# Design review: a minibinder against a Coprococcus HPr protein

The starting design is a helical minibinder of 81 residues, and its target is an HPr family phosphocarrier protein from Coprococcus. All structures and binding effects here are model predictions, so experiments might show something different.

Target: MVERKVKVAIPCGIHIRPAGIISHTANGFKADSRIIFGYHVINTASILNLVASGIHCGDIVSVECEGPDEQAALDGITSVLEDSTIQQ

Starting design: SPATEEDLVDLFGDLVRAVRSGKATEKEIEDIVAKIRGAVSDLEANLSPKNGNAEFVKFIRNQLNTSGSDVEFAERMARTL

Folding the sequences together gives this model.
């Protein structure tokens, strides 16, 4: 299992378009991935969980990935969360 | 070919932008919702256990069924998504 703390840079926060990008990215890996935000555990493969997460631009979250490609999954998901060019 | 999850996400992006613009006609909203209904039907027929978004598709179907109009559905989705 690998993990990294990330400051979310997506300007609109995690609405439908960013949630779709995160979910699509996560589903491209064999690893299971999750976001830890306070006491909440958000399944990165779930658009509904992501949209309902309440995560906004500037929030600090932890990303956890576990599986055969866990480091590649971590790099891919954190890259999306840190992408300030993503728009709704 | 059948609609993908990415197609559904793009359609919801279009719907939310249309509602938030304040300038979309009822017909324009109805046209987008019709495409969403089609995409939901395609995805319901081809749900993959792997991607975990069966719950999203079920959520949208419920919102379609419980909204009194396409405009009401669109406004709900703009508040939620």
């Amino acid at each position: 299992m690998v993990e990294r703390k990330v400051k979310v840079a997506i300007p609109c926060g995690i609405h439908i378009r960013p949630a779709g990008i995160i979910s699509h990215t996560a589903n491209g890996f064999k690893a299971d991935s999750r976001i830890i935000f306070g006491y909440h555990v958000i399944n990165t493969a779930s658009i509904l969980n992501l949209v309902a997460s309440g995560i906004h631009c500037g929030d600090i979250v932890s990303v956890e990935c576990e599986g055969p490609d866990e480091q590649a999954a971590l790099d891919g998901i954190t890259s999306v969360l840190e992408d300030s060019t993503i728009q709704q | 070919s059948p609609a993908t999850e990415e197609d559904l996400v793009d359609l919801f992006g279009d719907l939310v932008r249309a509602v938030r613009s304040g300038k979309a006609t009822e017909k324009e909203i109805e046209d987008i919702v019709a495409k969403i209904r089609g995409a939901v039907s395609d995805l319901e027929a081809n749900l993959s256990p792997k991607n975990g978004n069966a719950e999203f598709v079920k959520f949208i179907r419920n919102q379609l069924n419980t909204s009194g109009s396409d405009v009401e559905f669109a406004e709900r989705m703009a508040r939620t998504l």

The binder's first helix lies along a target helix. Binder V9 rests against target I16 and G20, binder E6 meets target H24, and binder R17 reaches the backbone of target Q88. From a loop, binder N53 hydrogen bonds to target S23 and the backbone of A45 and I47. In the third helix, binder F56 and F59 cover a hydrophobic patch formed by target I16, I47 and L48. The binder's C-terminal L81 sits beside target H15 and I16.

Each step is made on the best design so far, called the reference, and compared with it.

## The binder's C-terminus, loop and first helix

The first step combines E6A, T80K and L81R. Binder E6 lies against and hydrogen bonds to target H24, while binder T80 grazes target V51. Binder L81 rests on target I16, and its backbone hydrogen bonds to target H15, I16 and Q88. The predicted effect is to reduce binding greatly, and the starting design remains the reference. The variant cannot be placed reliably on the target. Positive charges beside hydrophobic residues may be unfavorable, but no mutation is isolated.

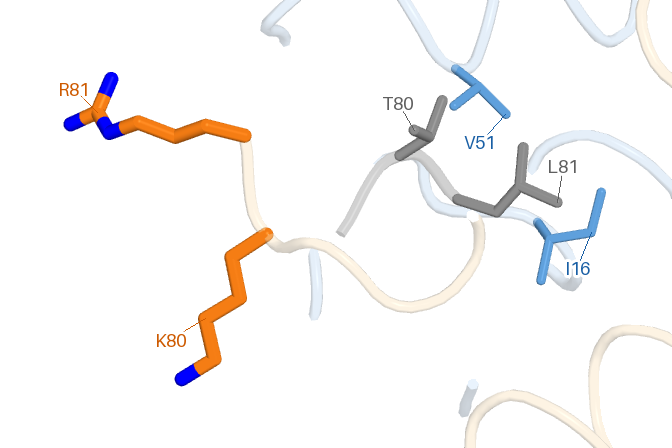
L81R and T80K, laid onto the earlier design's pose near target I16 and V51, with old side chains gray, new ones orange and target residues blue. Only one of the repeated predictions is pictured each time, with dashes for its possible hydrogen bonds; the text counts only contacts that most of the models share.

The next step makes D10E, N53H and F56A. Binder D10 only brushes target R17, binder N53 makes the loop's hydrogen bonds to target S23, A45 and I47, and binder F56 covers target I16 and I47. With these mutations present, the binder's hold is expected to loosen sharply, and they are dropped. No dependable pose emerges. Histidine probably cannot reproduce the bonding geometry of asparagine, and alanine leaves little side chain to cover the patch.

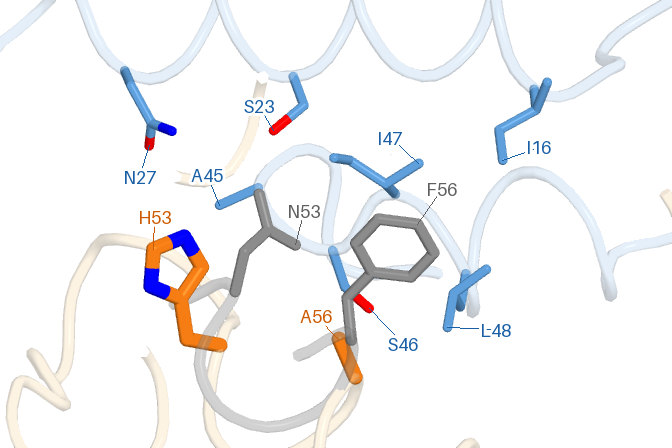
N53H and F56A, with target residues including I16, S23, A45 and I47.

G13Y adds an aromatic ring to the first helix, where glycine makes only slight contact with target I16. With it introduced, predicted affinity falls, so glycine stays. The tyrosine lies against target R17 and Q88 and hydrogen bonds to the Q88 backbone. Elsewhere, binder F56 leaves target I16, binder N53 loses its bond to target A45, and binder L81 loses its bond to target Q88. The ring appears to gain its contacts by shifting the binder away from more useful ones.

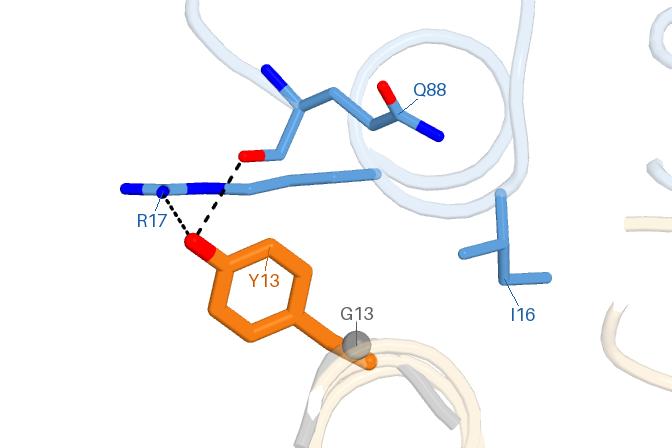
G13Y beside target I16, R17 and Q88.

E6M replaces the first-helix glutamate that leans on target H24 and hydrogen bonds to it. The binder with E6M is a stronger predicted hit and becomes the reference. Methionine gives up the hydrogen bond but lies across both target H24 and G20. Because glycine has no side chain, it leaves an open spot on the target helix, which a flexible nonpolar residue plausibly covers better than a carboxylate.

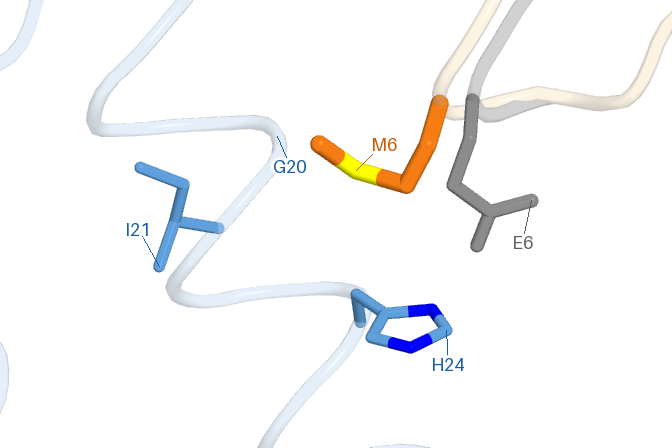
E6M beside target G20, I21 and H24.

R17D reverses the charge of binder R17, which hydrogen bonds to the backbone of target Q88. With the reference as the baseline, it keeps computed affinity about level and is not adopted at this step. The aspartate forms a salt bridge with target R17, while the bridge that binder D10 makes to that arginine in the reference disappears. One ion pair seems simply to replace another.

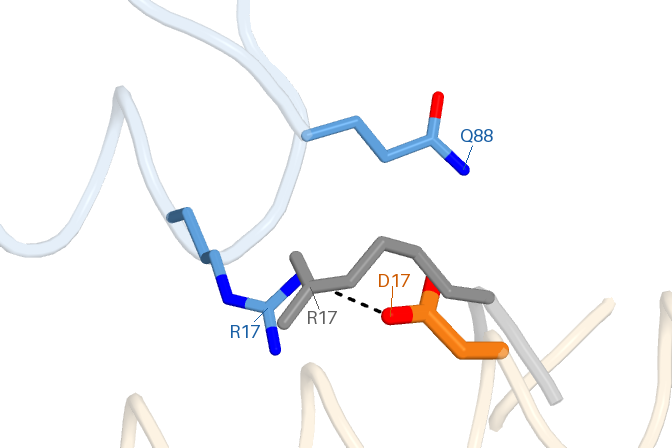
Binder R17D with target R17 and Q88.

## Around the target's hydrophobic patch

V9Y, G13F and G52I enlarge three small residues. Binder V9 sits against target I16, R17 and G20, while binder G13 and the loop residue G52 skim target I16 and A45, respectively. Modelled binding strength seems far lower than for the reference, and the set is discarded. Binder Y9 contacts target I16, G20 and I47, binder F13 meets target R17 and Q88, and binder I52 meets target A45 and S46. Target Q88 also trades its hydrogen bond with binder R17 for one with binder R20. As with G13Y, bulk may keep the first helix from seating well, although the three effects cannot be separated.

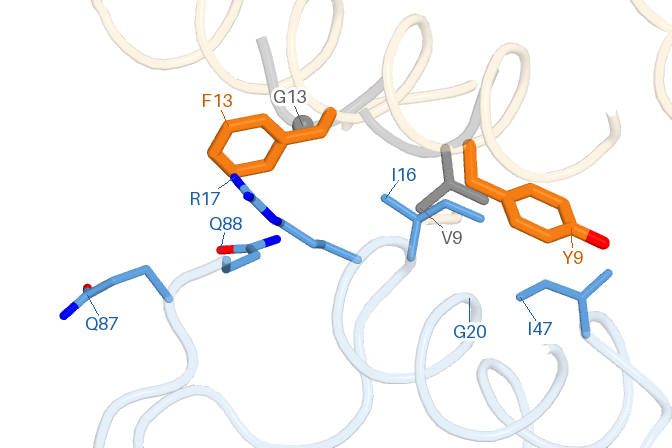
V9Y and G13F, with target residues including I16, R17, G20, I47 and Q88.

N51I, N53Y and F56I alter the loop and third helix. Binder N51 lightly touches target N27, binder N53 holds its hydrogen bond network, and binder F56 spans target I16, I47 and L48. The computed effect is a large reduction in binding, so the reference stands. Binder I56 still reaches the same residues, but binder I51 and Y53 only graze target A45. Binder K50 and G52 pick up contacts with target N27 and A45, while binder M6 loses target G20 and binder V9 loses target I16. Losing the asparagine's hydrogen bonds is a likely contributor.

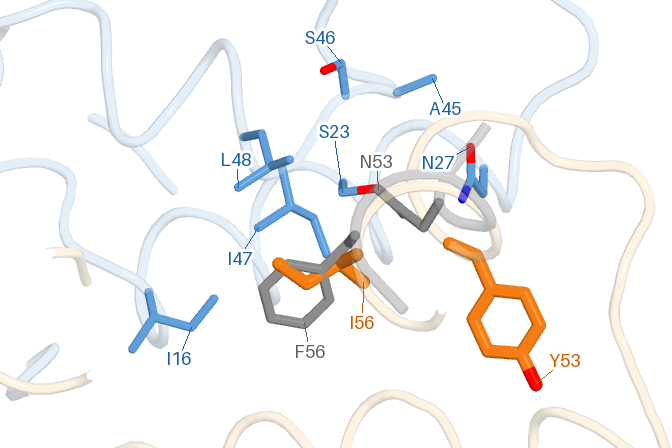
N53Y and F56I, with target residues including I16, S23, A45, I47 and L48.

D10E lengthens the first-helix acid that forms a salt bridge with target R17. With glutamate present, the binder's grip is predicted to hold steady, and D10 is retained. The bridge persists, which suggests that the flexible arginine can accommodate either length.

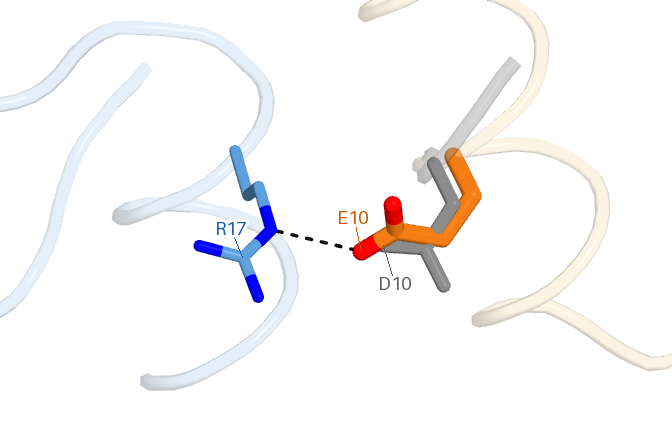
D10E beside target R17.

The following step joins V9A to N51I and F56I. Binder V9 contacts target I16, R17 and G20, binder N51 brushes target N27, and binder F56 covers the hydrophobic patch. With these mutations introduced, predicted affinity drops steeply, and none is kept. The variant has no trustworthy pose even though binder N53 remains. Shrinking two side chains that both meet target I16 may remove too much nonpolar contact.

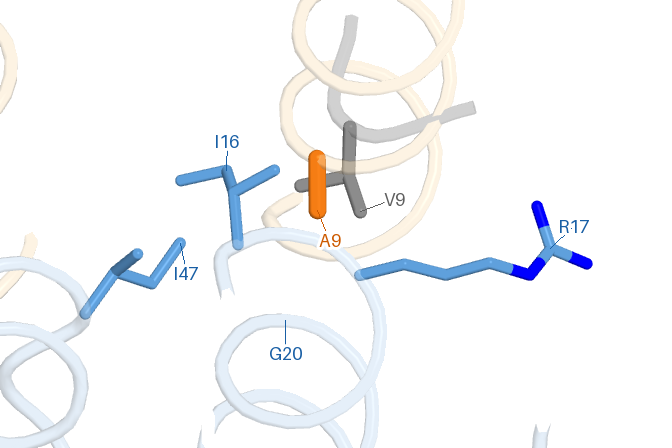
V9A with target I16, R17, G20 and I47.

G52P changes the loop glycine that precedes binder N53 and just reaches target A45. This binder is modelled as a stronger hit than the reference and takes its place. Proline rests against target A45 and S46. The gain may come from that added surface, from a less flexible backbone next to binder N53, or from both.

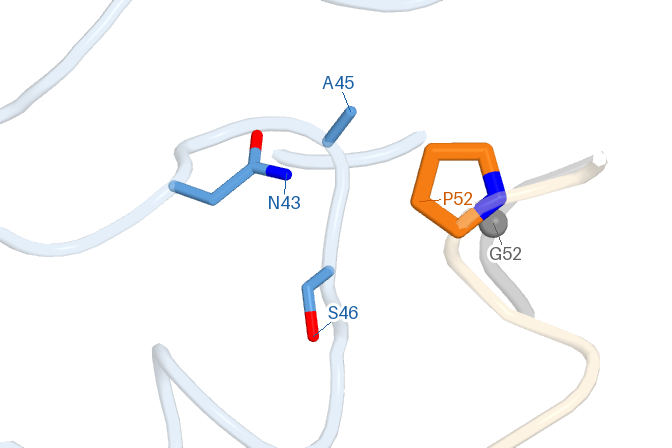
G52P near target N43, A45 and S46.

E5M, F12L and R17D all fall in the first helix. Binder E5 has no lasting target contact, binder F12 lies against target I16, and binder R17 bonds to the backbone of target Q88. Relative to the reference, the combination raises predicted affinity, and all three are carried forward. Binder M5 reaches target I47, binder L12 keeps the contact with target I16, and binder D17 and D14 both form salt bridges with target R17. Binder P52 loses target S46, and binder L81 loses its bond to target Q88. Since R17D alone is neutral on an earlier reference, the nonpolar changes may matter more, but the credit belongs to the set.

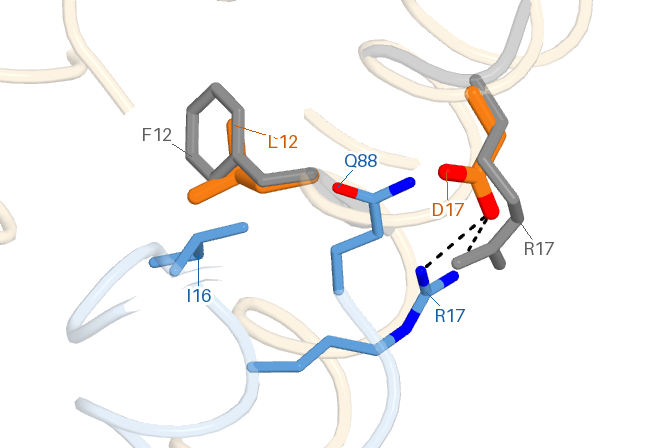
Binder R17D and F12L with target I16, R17 and Q88.

P52A replaces the loop proline, which now rests on target A45. Computed binding strength appears level with the reference, and proline stays. Alanine makes the same contact. The proline ring therefore seems unnecessary here, and a small side chain may supply most of what glycine lacks.

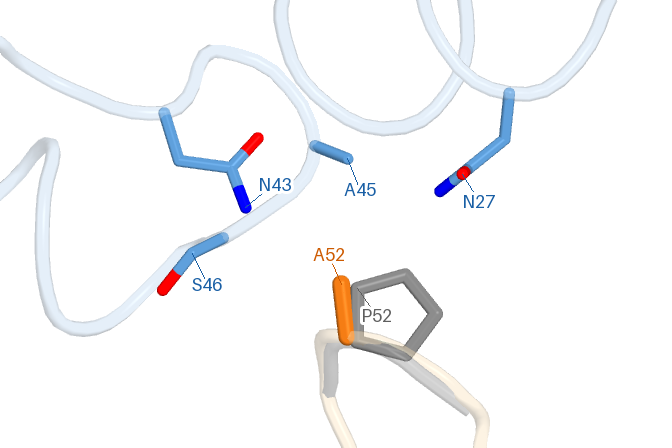
P52A with target N27, N43, A45 and S46.

## Target R17 and the interface rim

D14E, K23E and E26K change charged residues in the first helix, the loop after it and the second helix. Binder D14 pairs with target R17, while the other two have no persistent target contact. The predicted effect on binding is essentially nothing, and the reference is unchanged. Binder E14 only brushes the arginine, and binder E23 and K26 stay off the target. The bridge from position 14 may be dispensable while binder D17 is available.

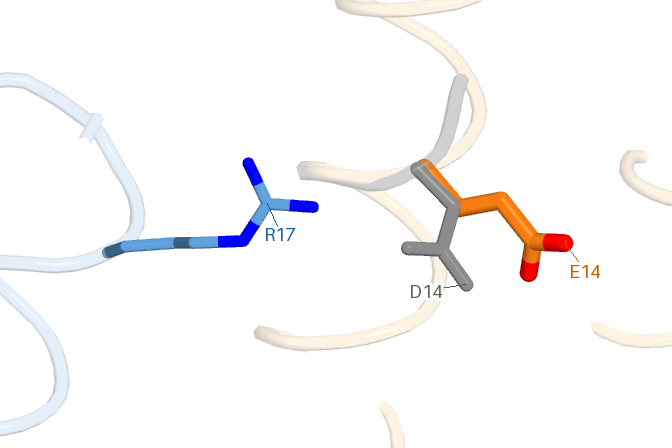
D14E beside target R17.

A18K, V19W and R20K sit at the end of the first helix. Of the original residues, only binder R20 reaches the target, with a glancing contact at Q88. With all three mutations present, the binder's hold is expected to stay much the same, and they are not adopted. None of the new side chains engages the target steadily, which probably explains why even tryptophan is tolerated.

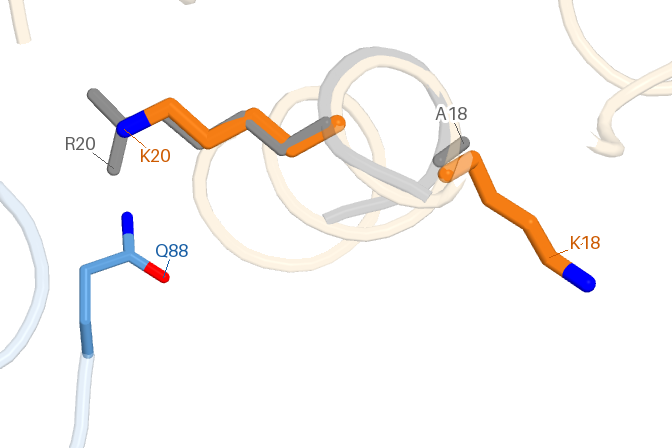
R20K and A18K with target Q88.

D17W puts a large aromatic residue in place of the binder aspartate paired with target R17. With it introduced, modelled affinity holds steady, and D17 remains. Tryptophan finds no stable contact, but binder D10 resumes its salt bridge with the arginine. The acids along this helix appear able to stand in for one another.

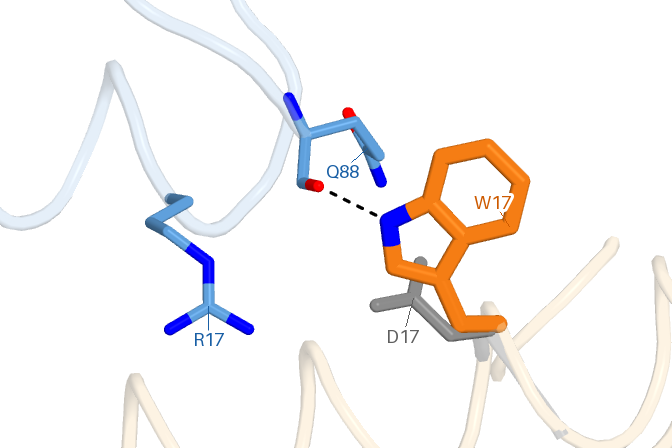
Binder D17W with target R17 and Q88.

## The binder's first and third helices

V9W, P52L and E55M come together in the next step. Binder V9 fits against target I16 and G20, binder P52 rests on target A45, and binder E55, in the third helix, grazes target L48. This binder is a much weaker predicted hit than the reference and is set aside. Its placement is too uncertain to assign contacts. Tryptophan may be too large for the space between binder and target helices, though the other mutations could contribute.

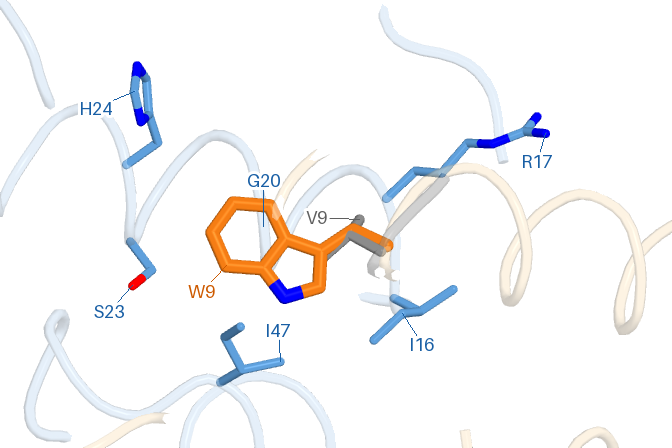
V9W with target residues including I16, G20, S23 and I47.

F56V shrinks the binder residue that spans target I16, I47 and L48. Against the reference, it lowers computed affinity, so phenylalanine is kept. Valine retains only the contact with target I47. This step isolates position 56 and suggests that hydrophobicity alone is insufficient, because the side chain also needs the reach to cover the patch.

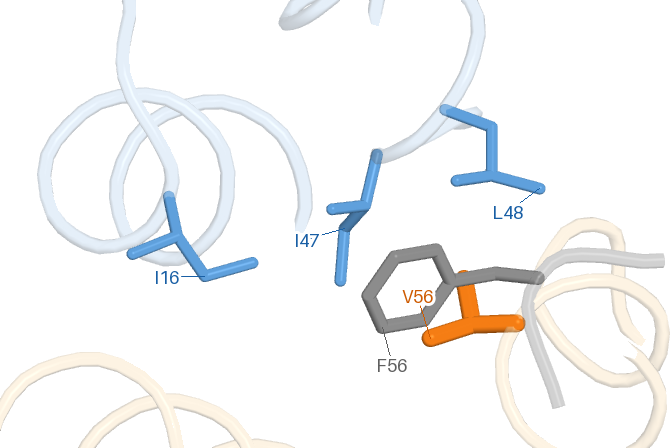
F56V with target I16, I47 and L48.

D14E, now made alone, lengthens a binder aspartate that forms a salt bridge with target R17. Predicted binding strength seems level with the reference, which keeps D14. Glutamate again makes only slight contact with the arginine, consistent with a bridge that neighboring acids make redundant.

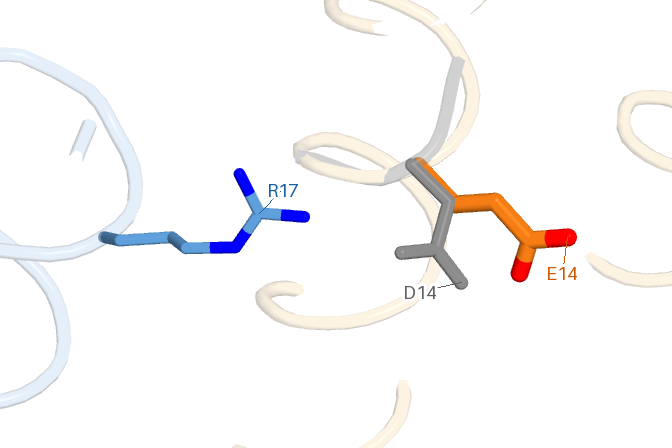
The single mutation D14E near target R17.

E55D shortens the third-helix glutamate that skims target L48. It does essentially nothing to modelled binding and is not adopted. Aspartate makes fuller contact with the leucine, but a charged group probably gains little from a nonpolar partner.

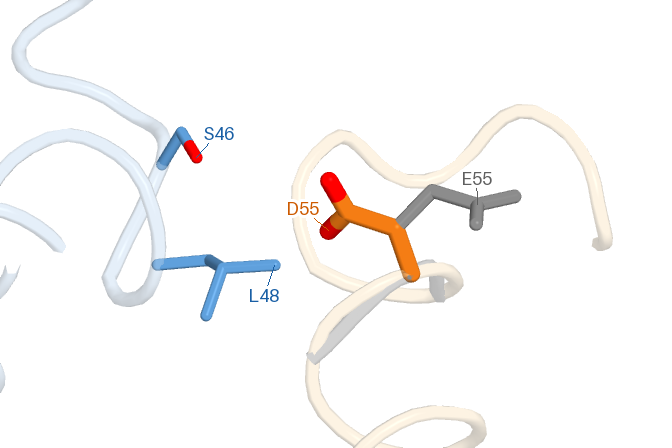
E55D near target S46 and L48.

## The whole interface

The best design carries E5M, E6M, F12L, R17D and G52P. It is predicted to bind far better than the starting design, and its interface is modelled with confidence.

Final design: SPATMMDLVDLLGDLVDAVRSGKATEKEIEDIVAKIRGAVSDLEANLSPKNPNAEFVKFIRNQLNTSGSDVEFAERMARTL

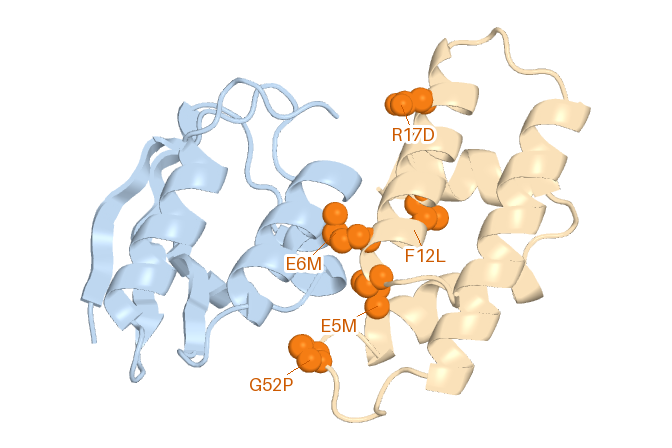
The final complex, with the target pale blue, the binder pale orange and side chains that differ from the start as orange spheres.

The predictions favor broad nonpolar coverage of target I16, G20, I47 and L48. On the binder, that means phenylalanine rather than valine at position 56 and methionine rather than glutamate at position 6, where it also covers target H24. Binder V9, F59 and L81 add to this surface, as do M5 and L12, whose support comes only from a combined step. In the loop, the favored arrangement keeps binder N53 bonded to target S23 and the backbone of A45 and I47, with proline or alanine at binder position 52.

The best-ranked designs offer target R17 an acid from binder position 10, 14 or 17, but no particular pairing appears essential. Binder positions 18 to 20, 23 and 26 tolerate the mutations tried, and position 55 accepts either acid. The predictions argue against an aromatic ring in place of binder G13 and against shrinking binder F56. Every variant that replaces binder V9, N53 or L81 also fares far worse, so these are best left in place, although each is changed only alongside other mutations.